Biochemist: The starting design is a 66-residue minibinder against dihydrofolate reductase from a Bacteroidales bacterium.

Target sequence: MNNIRNITLIAVVGNHFELGYQNRLLCHLPKDLHHFKSLTLNHTVVMGRKTWDSLPIKPLPQRRNIVLSRRQQLTLSGAEVFNSINEILAATQNEPELFIIGGASIYQLFLPLANKLHLTRVLSDFRADVYFPEIDFNAWQLVHEAKVPKEKENPYNFTFQTYEAKATID

Starting binder: MTEEERAERELFEKIQEAYRRLEAGEPGALELLEEYAEEAKRFRRRWLWRVVADVVETVKEARARQ

Modelled complex:
């Protein structure tokens, strides 16, 4: 009976919305690995082919793994492959939430459809060649924030943030 | 590639195969995956070990709910 579904972008970004460098993540955050799992477990995750290729163990367990690729006849063991956003939306129409997990081009494609953001904001500058798409934060309401101080194993302060799209934006 | 990097890659491939067998429902696959995860601890300063541990725990949590 859920009449509203969420299309949620989830990402780890540096101070300038850096996502990665030379096909590598900016950093590894053990508490963010836990956070990502707790949010996405038992839901559908949607990613591009480059993100799929970068997963060290795939598919992500206990989640429906979807890959968007323009390559025809592509099959990936453990994932459903679709060629368009509309195909994904149709295949998931009864699901209450979709998590868009990257990369940058996939975030760009889904951002106009998104109504929720989970951003892990790492309080550092990183060398990067890939960035999260520009967000008009006037269109988004911060609804949750949790600060995580740096620890001996993790040299970064970071903050979990959740945003919801404001209802007055159309 | 160093001998340690080669050993890590080989263990990673075994883990992925055990995980594939687990998803196919093969008996003994979880136990095999656990054995490989234990071997992976020798690389504990590496991100791969943390990812492997997370996968194993995720599967075990799901089975505990059955």
């Amino acid at each position: 009976m859920n009449n509203i579904r969420n299309i949620t972008l989830i990402a780890v970004v540096g101070n300038h919305f850096e996502l990665g460098y030379q096909n590598r993540l900016l950093c590894h955050l053990p508490k963010d690995l836990h956070h990502f799992k707790s949010l996405t477990l038992n839901h559908t995750v949607v990613m591009g082919r480059k993100t799929w290729d970068s997963l060290p163990i795939k598919p992500l367990p206990q989640r429906r793994n979807i890959v968007l690729s323009r390559r025809q006849q592509l099959t990936l063991s453990g994932a459903e492959v679709f060629n368009s956003i509309n195909e994904i939306l149709a295949a998931t129409q009864n699901e209450p939430e979709l998590f868009i997990i990257g990369g940058a081009s996939i975030y760009q494609l889904f951002l106009p459809l998104a109504n929720k953001l989970h951003l892990t904001r790492v309080l550092s500058d990183f060398r990067a060649d890939v960035y999260f798409p520009e967000i008009d934060f006037n269109a988004w309401q911060l609804v949750h924030e949790a600060k995580v101080p740096k620890e001996k194993e993790n040299p970064y302060n970071f903050t979990f943030q959740t945003y919801e799209a404001k209802a007055t934006i159309d | 590639m160093t001998e340690e990097e080669r050993a890590e890659r080989e263990l990673f491939e075994k883990i992925q195969e055990a995980y594939r067998r687990l998803e196919a429902g093969e008996p003994g696959a979880l136990e095999l995956l656990e054995e490989y995860a234990e071997e992976a601890k020798r690389f504990r300063r590496r991100w791969l070990w943390r990812v492997v541990a997370d996968v194993v725990e995720t599967v075990k949590e799901a089975r505990a709910r059955q």

How does it sit?

Structural biologist: Every structure and binding verdict here is a prediction from a computed interface, not a measurement. The binder's helix 1, including Tyr19, lies against the target loop from Pro56 to Pro61. Helix 3 touches that loop too, along with target His28, Gln62, Glu153 and a helix bearing Pro30, Leu33 and Lys37. Each step modifies the best design so far, the parent.

Biochemist: What happens with W47Y/D54I, both in helix 3?

Structural biologist: Binder Trp47 hydrogen-bonds to target His28 and touches Leu29 and Leu33, while binder Asp54 meets target Leu33 and forms a salt bridge with Lys37. The pair is predicted to strengthen binding and is carried forward. The new Tyr47 contacts target His28, Pro30 and Leu33, and the new Ile54 rests against target Leu33, His34 and Lys37. Nonpolar packing may repay the lost salt bridge, though neither substitution can be credited alone.

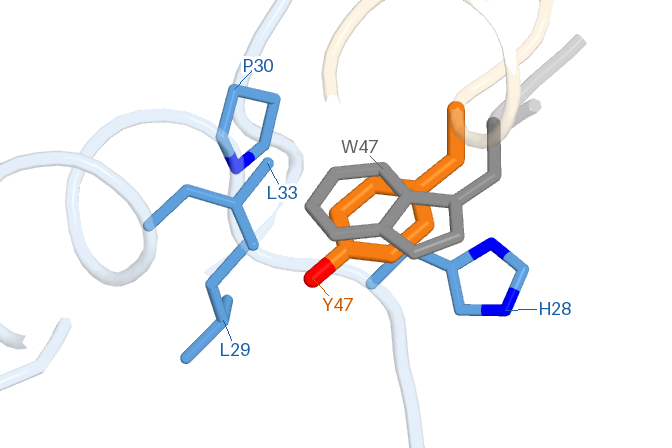
W47Y beside target His28, Leu29, Pro30 and Leu33, with the old side chain gray, the new one orange and target residues blue. Each close-up shows one of several predicted models, with close polar atoms joined by dashes; a bond that most other predictions lack is treated as absent in the text.

Biochemist: And F12Q/Q16R, in helix 1?

Structural biologist: Binder Phe12 covers target Pro56 and Ile57, and binder Gln16 hydrogen-bonds to that proline's backbone. The variant is expected to be a much weaker binder, so the parent stays. No reliable pose emerges, and losing either interaction could be responsible.

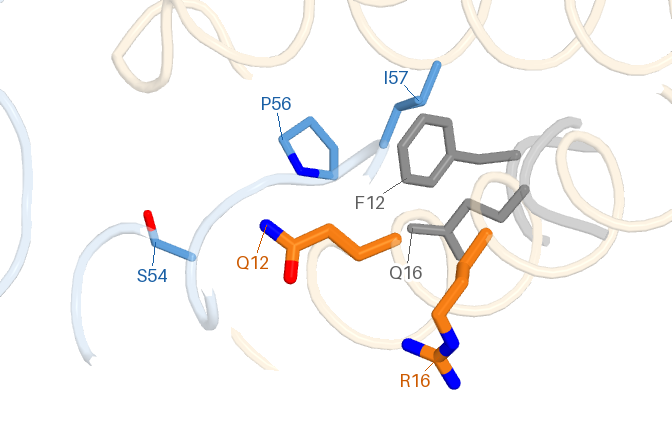
F12Q/Q16R near target Ser54, Pro56 and Ile57.

Biochemist: What about Y19M/R50Q/T58V?

Structural biologist: Binder Tyr19 lies along target Ile57, Lys58 and Pro59, hydrogen-bonding to the proline's backbone. In helix 3, Arg50 touches target Pro30 and pairs with Glu153, while binder Thr58 hydrogen-bonds to target Lys37. This step is predicted to weaken binding greatly. The variant cannot be placed with confidence, but giving up a charge and both hydroxyls may be costly.

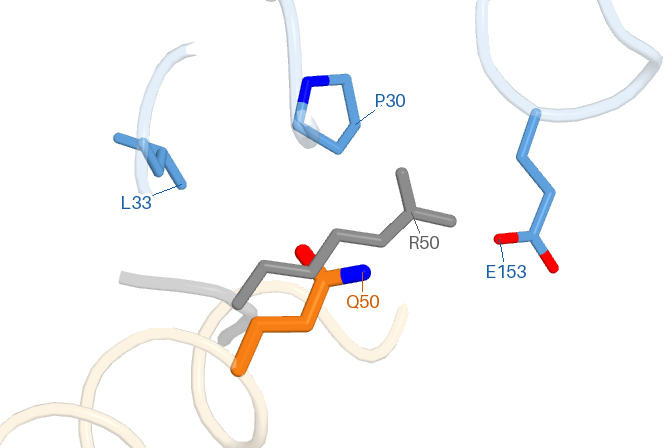
R50Q, overlaid on the parent's pose, with target Pro30, Leu33 and Glu153.

Biochemist: How does E57H/A62M fare, farther along helix 3?

Structural biologist: Binder Glu57 forms a salt bridge with target Lys37, and binder Ala62 touches target Gln62. The design is predicted to bind far more weakly, and its placement is uncertain. Histidine may be a poor partner for lysine, or methionine may be too bulky.

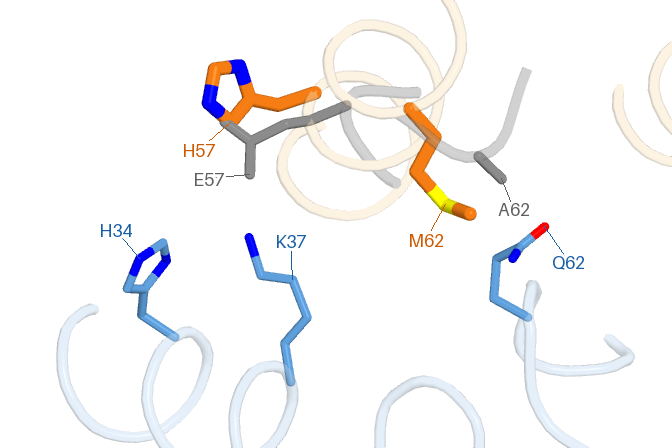
E57H/A62M alongside target His34, Lys37 and Gln62.

Biochemist: What does V55T do?

Structural biologist: Val55, in the binder's helix 3, sits against target Ile57 and Pro61. The substitution is predicted to weaken binding. Threonine keeps the Ile57 contact but loses Pro61, while binder Val51 now reaches target Ile57. Exchanging a methyl for a hydroxyl probably suits this nonpolar patch less well.

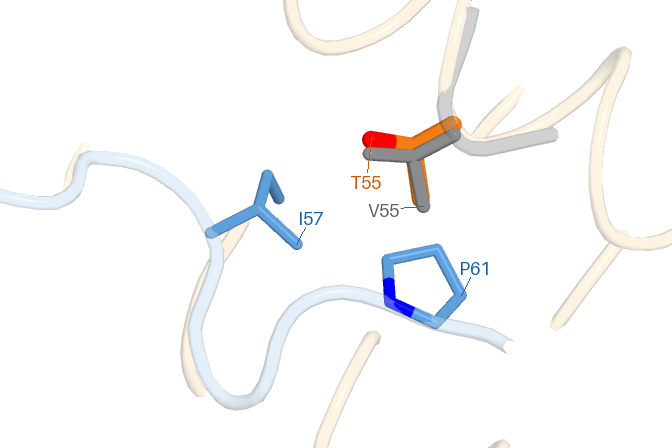
V55T with target Ile57 and Pro61.

Biochemist: And R50H/V55I?

Structural biologist: Binder Arg50 still meets target Pro30 and Glu153, and binder Val55 meets target Ile57 and Pro61. This variant is expected to be a far weaker binder. Histidine retains Pro30 but loses the salt bridge, while isoleucine keeps the valine's partners. Binder Val51 trades target Leu33 for Ile57, which binder Ile15 also touches. The lost bridge or altered packing could be to blame.

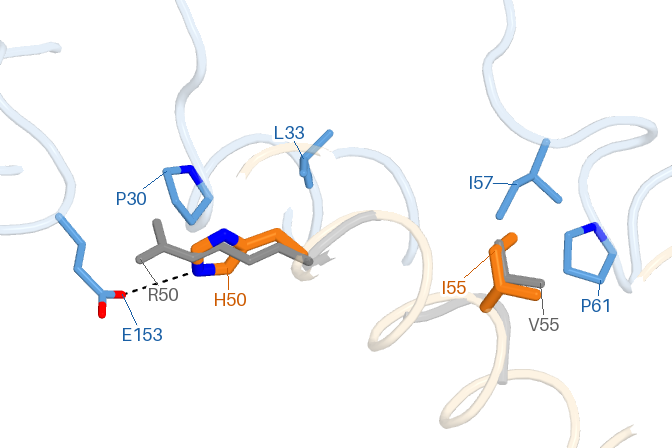
R50H/V55I among target Pro30, Leu33, Ile57, Pro61 and Glu153.

Biochemist: What comes of E23K/R50D/I54T?

Structural biologist: Glu23, in the binder's helix 1, touches target Pro59. Binder Arg50 pairs with target Glu153, and binder Ile54 covers target Leu33, His34 and Lys37. Together the substitutions are predicted to weaken binding sharply. There is no dependable pose to interpret, although threonine would offer the target helix less nonpolar surface.

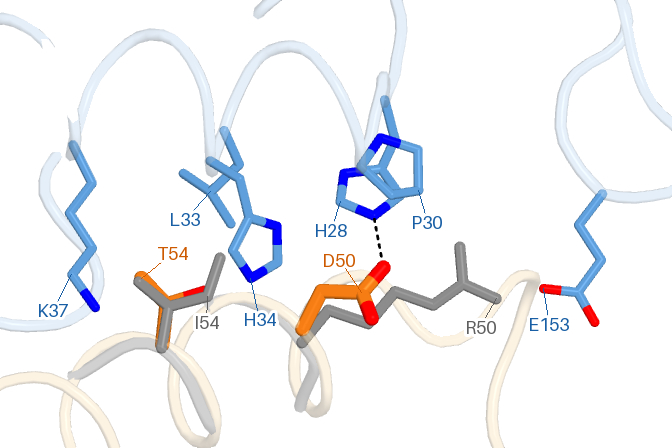
R50D/I54T near target His28, Pro30, Leu33, His34, Lys37 and Glu153.

Biochemist: How about Y47V/V51Y/E61R, all in helix 3?

Structural biologist: Binder Tyr47 contacts target His28, Pro30 and Leu33; binder Val51 sits between target Leu33 and Pro56; binder Glu61 pairs with target Lys37. The variant is predicted to bind much more weakly, with no clear placement. Valine may leave a gap, tyrosine may crowd its neighbors, or arginine may repel the lysine.

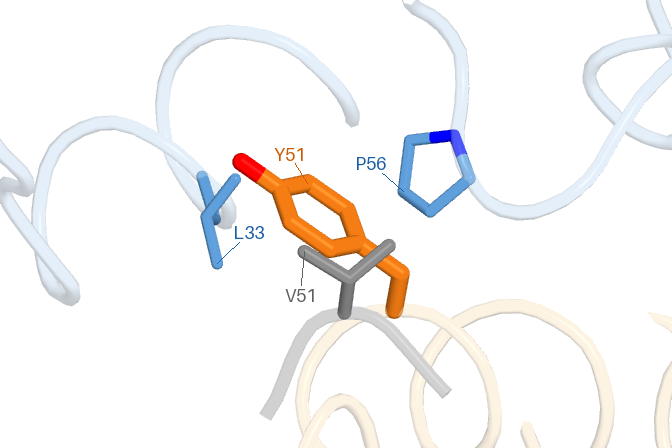
V51Y, overlaid on the parent's pose, with target Leu33 and Pro56.

Biochemist: And E23K/Y47L?

Structural biologist: These replace the glutamate beside target Pro59 and the ring against target His28, Pro30 and Leu33. A much weaker binder is expected, again without a trustworthy pose. Both variants lacking an aromatic residue at binder position 47 fare badly, but so do both carrying E23K, so the cause remains open.

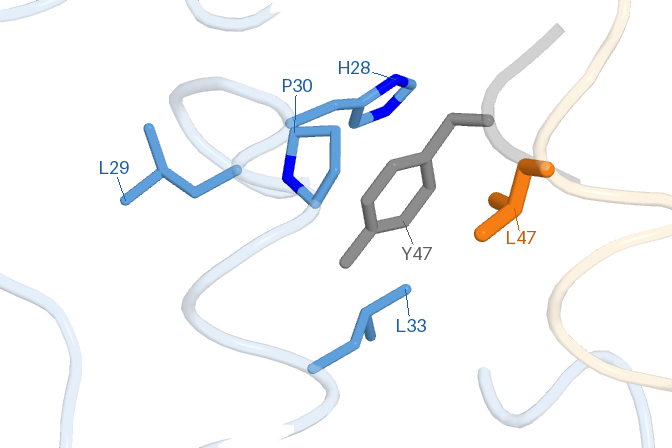
Y47L, overlaid on the parent's pose, with target His28, Leu29, Pro30 and Leu33.

Biochemist: What does R50D do alone?

Structural biologist: It removes the arginine that touches target Pro30 and bridges to Glu153. This is predicted to strengthen binding, giving a new parent. Binder Asp50 contacts and hydrogen-bonds to target His28, while binder Tyr47 leaves target Leu33 and gains Leu25 and Pro56. The short carboxylate seems well suited to the histidine. The loss with E23K/R50D/I54T therefore probably involves its other substitutions.

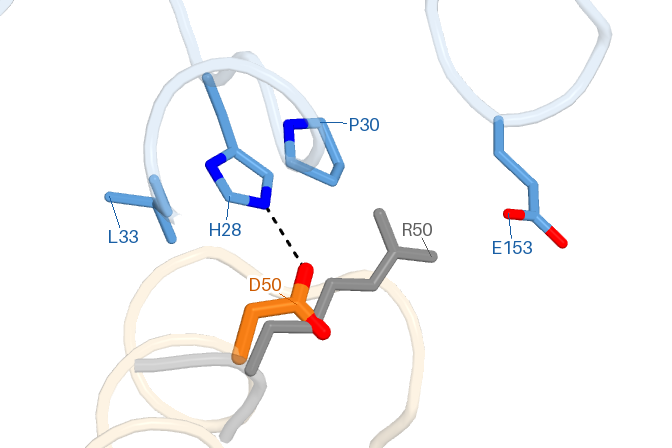
R50D beside target His28, Pro30, Leu33 and Glu153.

Biochemist: What about R45F/D50E?

Structural biologist: Arg45, in a binder loop, has no consistent target partner, and binder Asp50 holds target His28. The variant is predicted to bind more weakly and is dropped. Phenylalanine finds no lasting contact either. Glutamate touches target Pro30 instead of His28, and binder Tyr47 also loses that histidine. The extra methylene may misplace the carboxylate, though R45F could contribute.

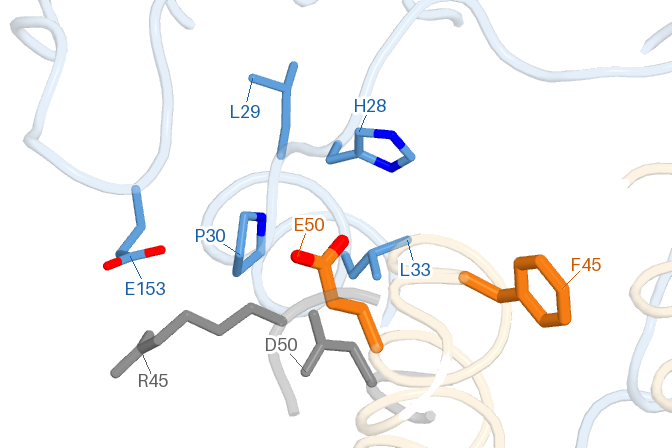
R45F/D50E with target His28, Leu29, Pro30, Leu33 and Glu153.

Biochemist: How does F12D/E23R/V55T fare?

Structural biologist: Binder Phe12 touches target Pro56 and Ile57, binder Glu23 touches target Pro59, and binder Val55 touches target Ile57 and Pro61. The design is predicted to bind more tightly and becomes the parent. Aspartate makes no persistent contact, arginine keeps Pro59 and threonine keeps only Ile57. These contacts don't explain the gain. Since V55T alone is unfavorable in an earlier parent, the helix 1 substitutions may be compensating.

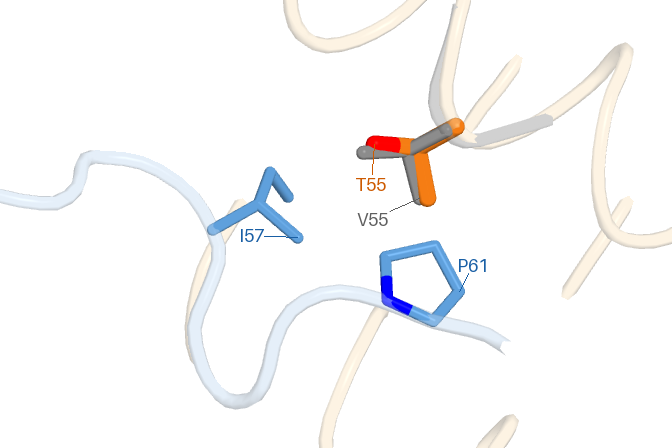
V55T beside target Ile57 and Pro61.

Biochemist: And Y19I/V51T/I54L?

Structural biologist: Binder Tyr19 spans target Ile57 to Pro59, binder Val51 meets target Leu33, Pro56 and Ile57, and binder Ile54 rests on the target helix. This step is predicted to weaken binding severely and yields no convincing pose. Losing the tyrosine's ring and hydrogen bond, adding a hydroxyl among nonpolar neighbors, or reshaping position 54 could each matter.

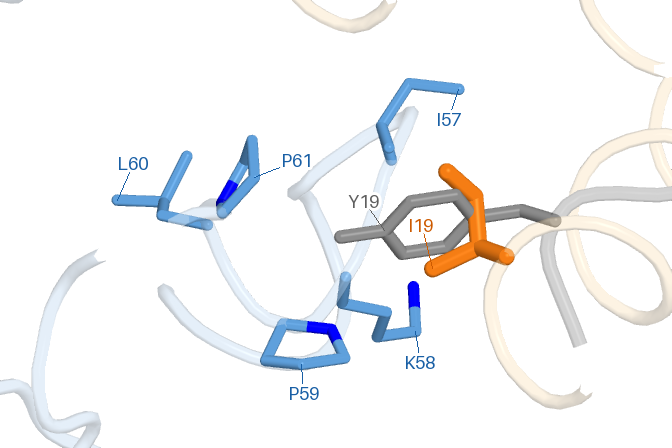
Y19I along target Ile57, Lys58, Pro59, Leu60 and Pro61.

Biochemist: What happens with Y19E/L48N/D50Y?

Structural biologist: Binder Tyr19 hydrogen-bonds to the backbone of target Pro59. In helix 3, Leu48 only grazes target Pro56, and binder Asp50 hydrogen-bonds to target His28. The variant is expected to be a far weaker binder. Its placement is unresolved, but both hydrogen bonds are plausibly disrupted.

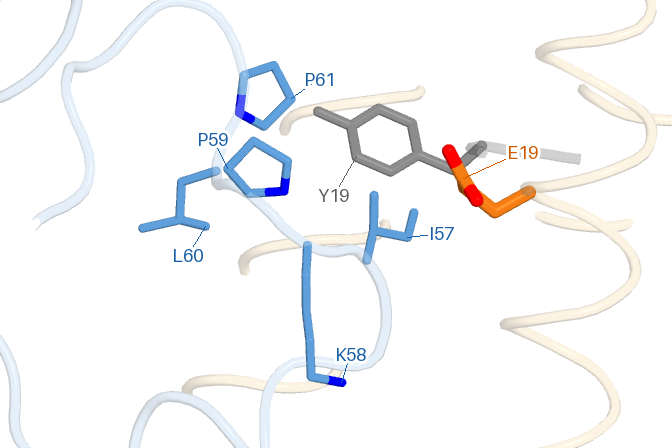
Y19E near target Ile57, Lys58, Pro59, Leu60 and Pro61.

Biochemist: What does I54F do?

Structural biologist: Binder Ile54 fits against target Leu33, His34 and Lys37. With phenylalanine, the design is predicted to bind much more weakly. The ring keeps Leu33 and His34 but loses Lys37, while binder Ile15 and Gln16 gain contacts with the target loop. Shape apparently matters here as well as hydrophobicity.

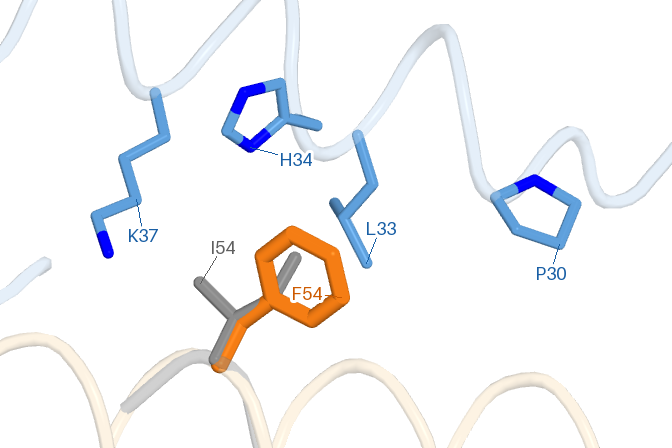
I54F with target Pro30, Leu33, His34 and Lys37.

Biochemist: And E61I?

Structural biologist: Binder Glu61 forms a salt bridge with target Lys37. The substitution is predicted to weaken binding, so the parent stays. Isoleucine finds no stable partner, and binder Thr58 loses its hydrogen bond and packing with that lysine. The glutamate may help hold the lysine in position.

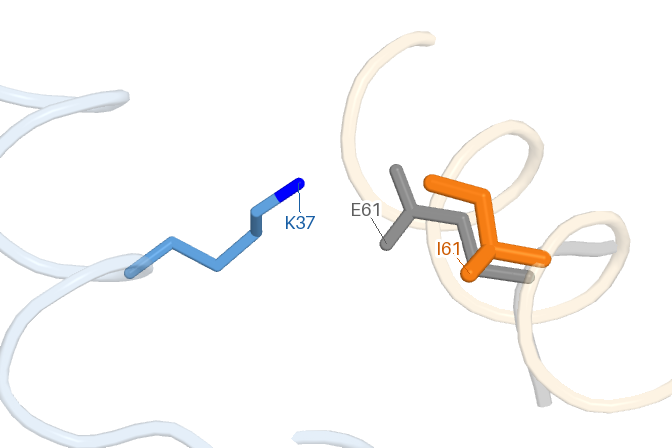
E61I beside target Lys37.

Biochemist: Which design comes out best?

Structural biologist: The one carrying F12D/E23R/W47Y/R50D/D54I/V55T, which is predicted to bind far more tightly than the start, with a confidently modeled interface.

Final binder: MTEEERAERELDEKIQEAYRRLRAGEPGALELLEEYAEEAKRFRRRYLWDVVAITVETVKEARARQ

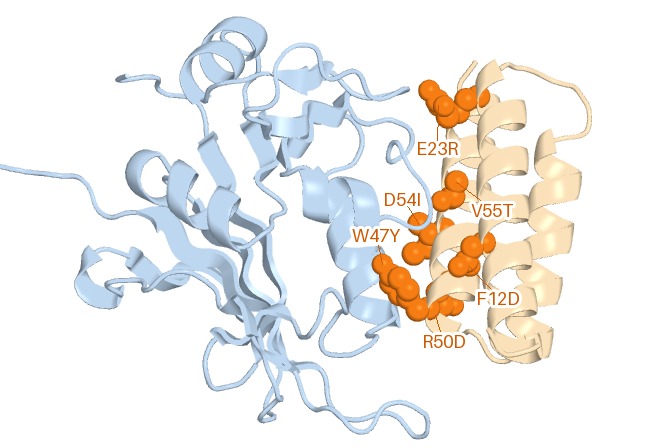
The final complex, with the target pale blue, the binder pale orange and side chains that differ from the start as orange spheres.

Biochemist: So what does this target want from a binder?

Structural biologist: The predictions favor compact nonpolar side chains at the center: binder Val51 against target Leu33, Pro56 and Ile57, and binder Ile54 against the target helix. Around them, they favor a short acid at binder position 50 for target His28, and binder Glu57, Thr58 and Glu61 gathered around target Lys37. They also favor keeping binder Tyr19 along target Ile57 to Pro59, and binder Tyr47 against target Leu25, His28 and Pro56.

Single substitutions support the choices at binder positions 50, 54 and 61, while the rest depend on contacts and combined changes. The predictions argue against phenylalanine at 54 and isoleucine at 61 and, less directly, against lengthening the acid at 50 or removing either tyrosine ring. Binder Thr55 is favored only as part of a combination with Asp12 and Arg23, so it should not be copied as a gain on its own.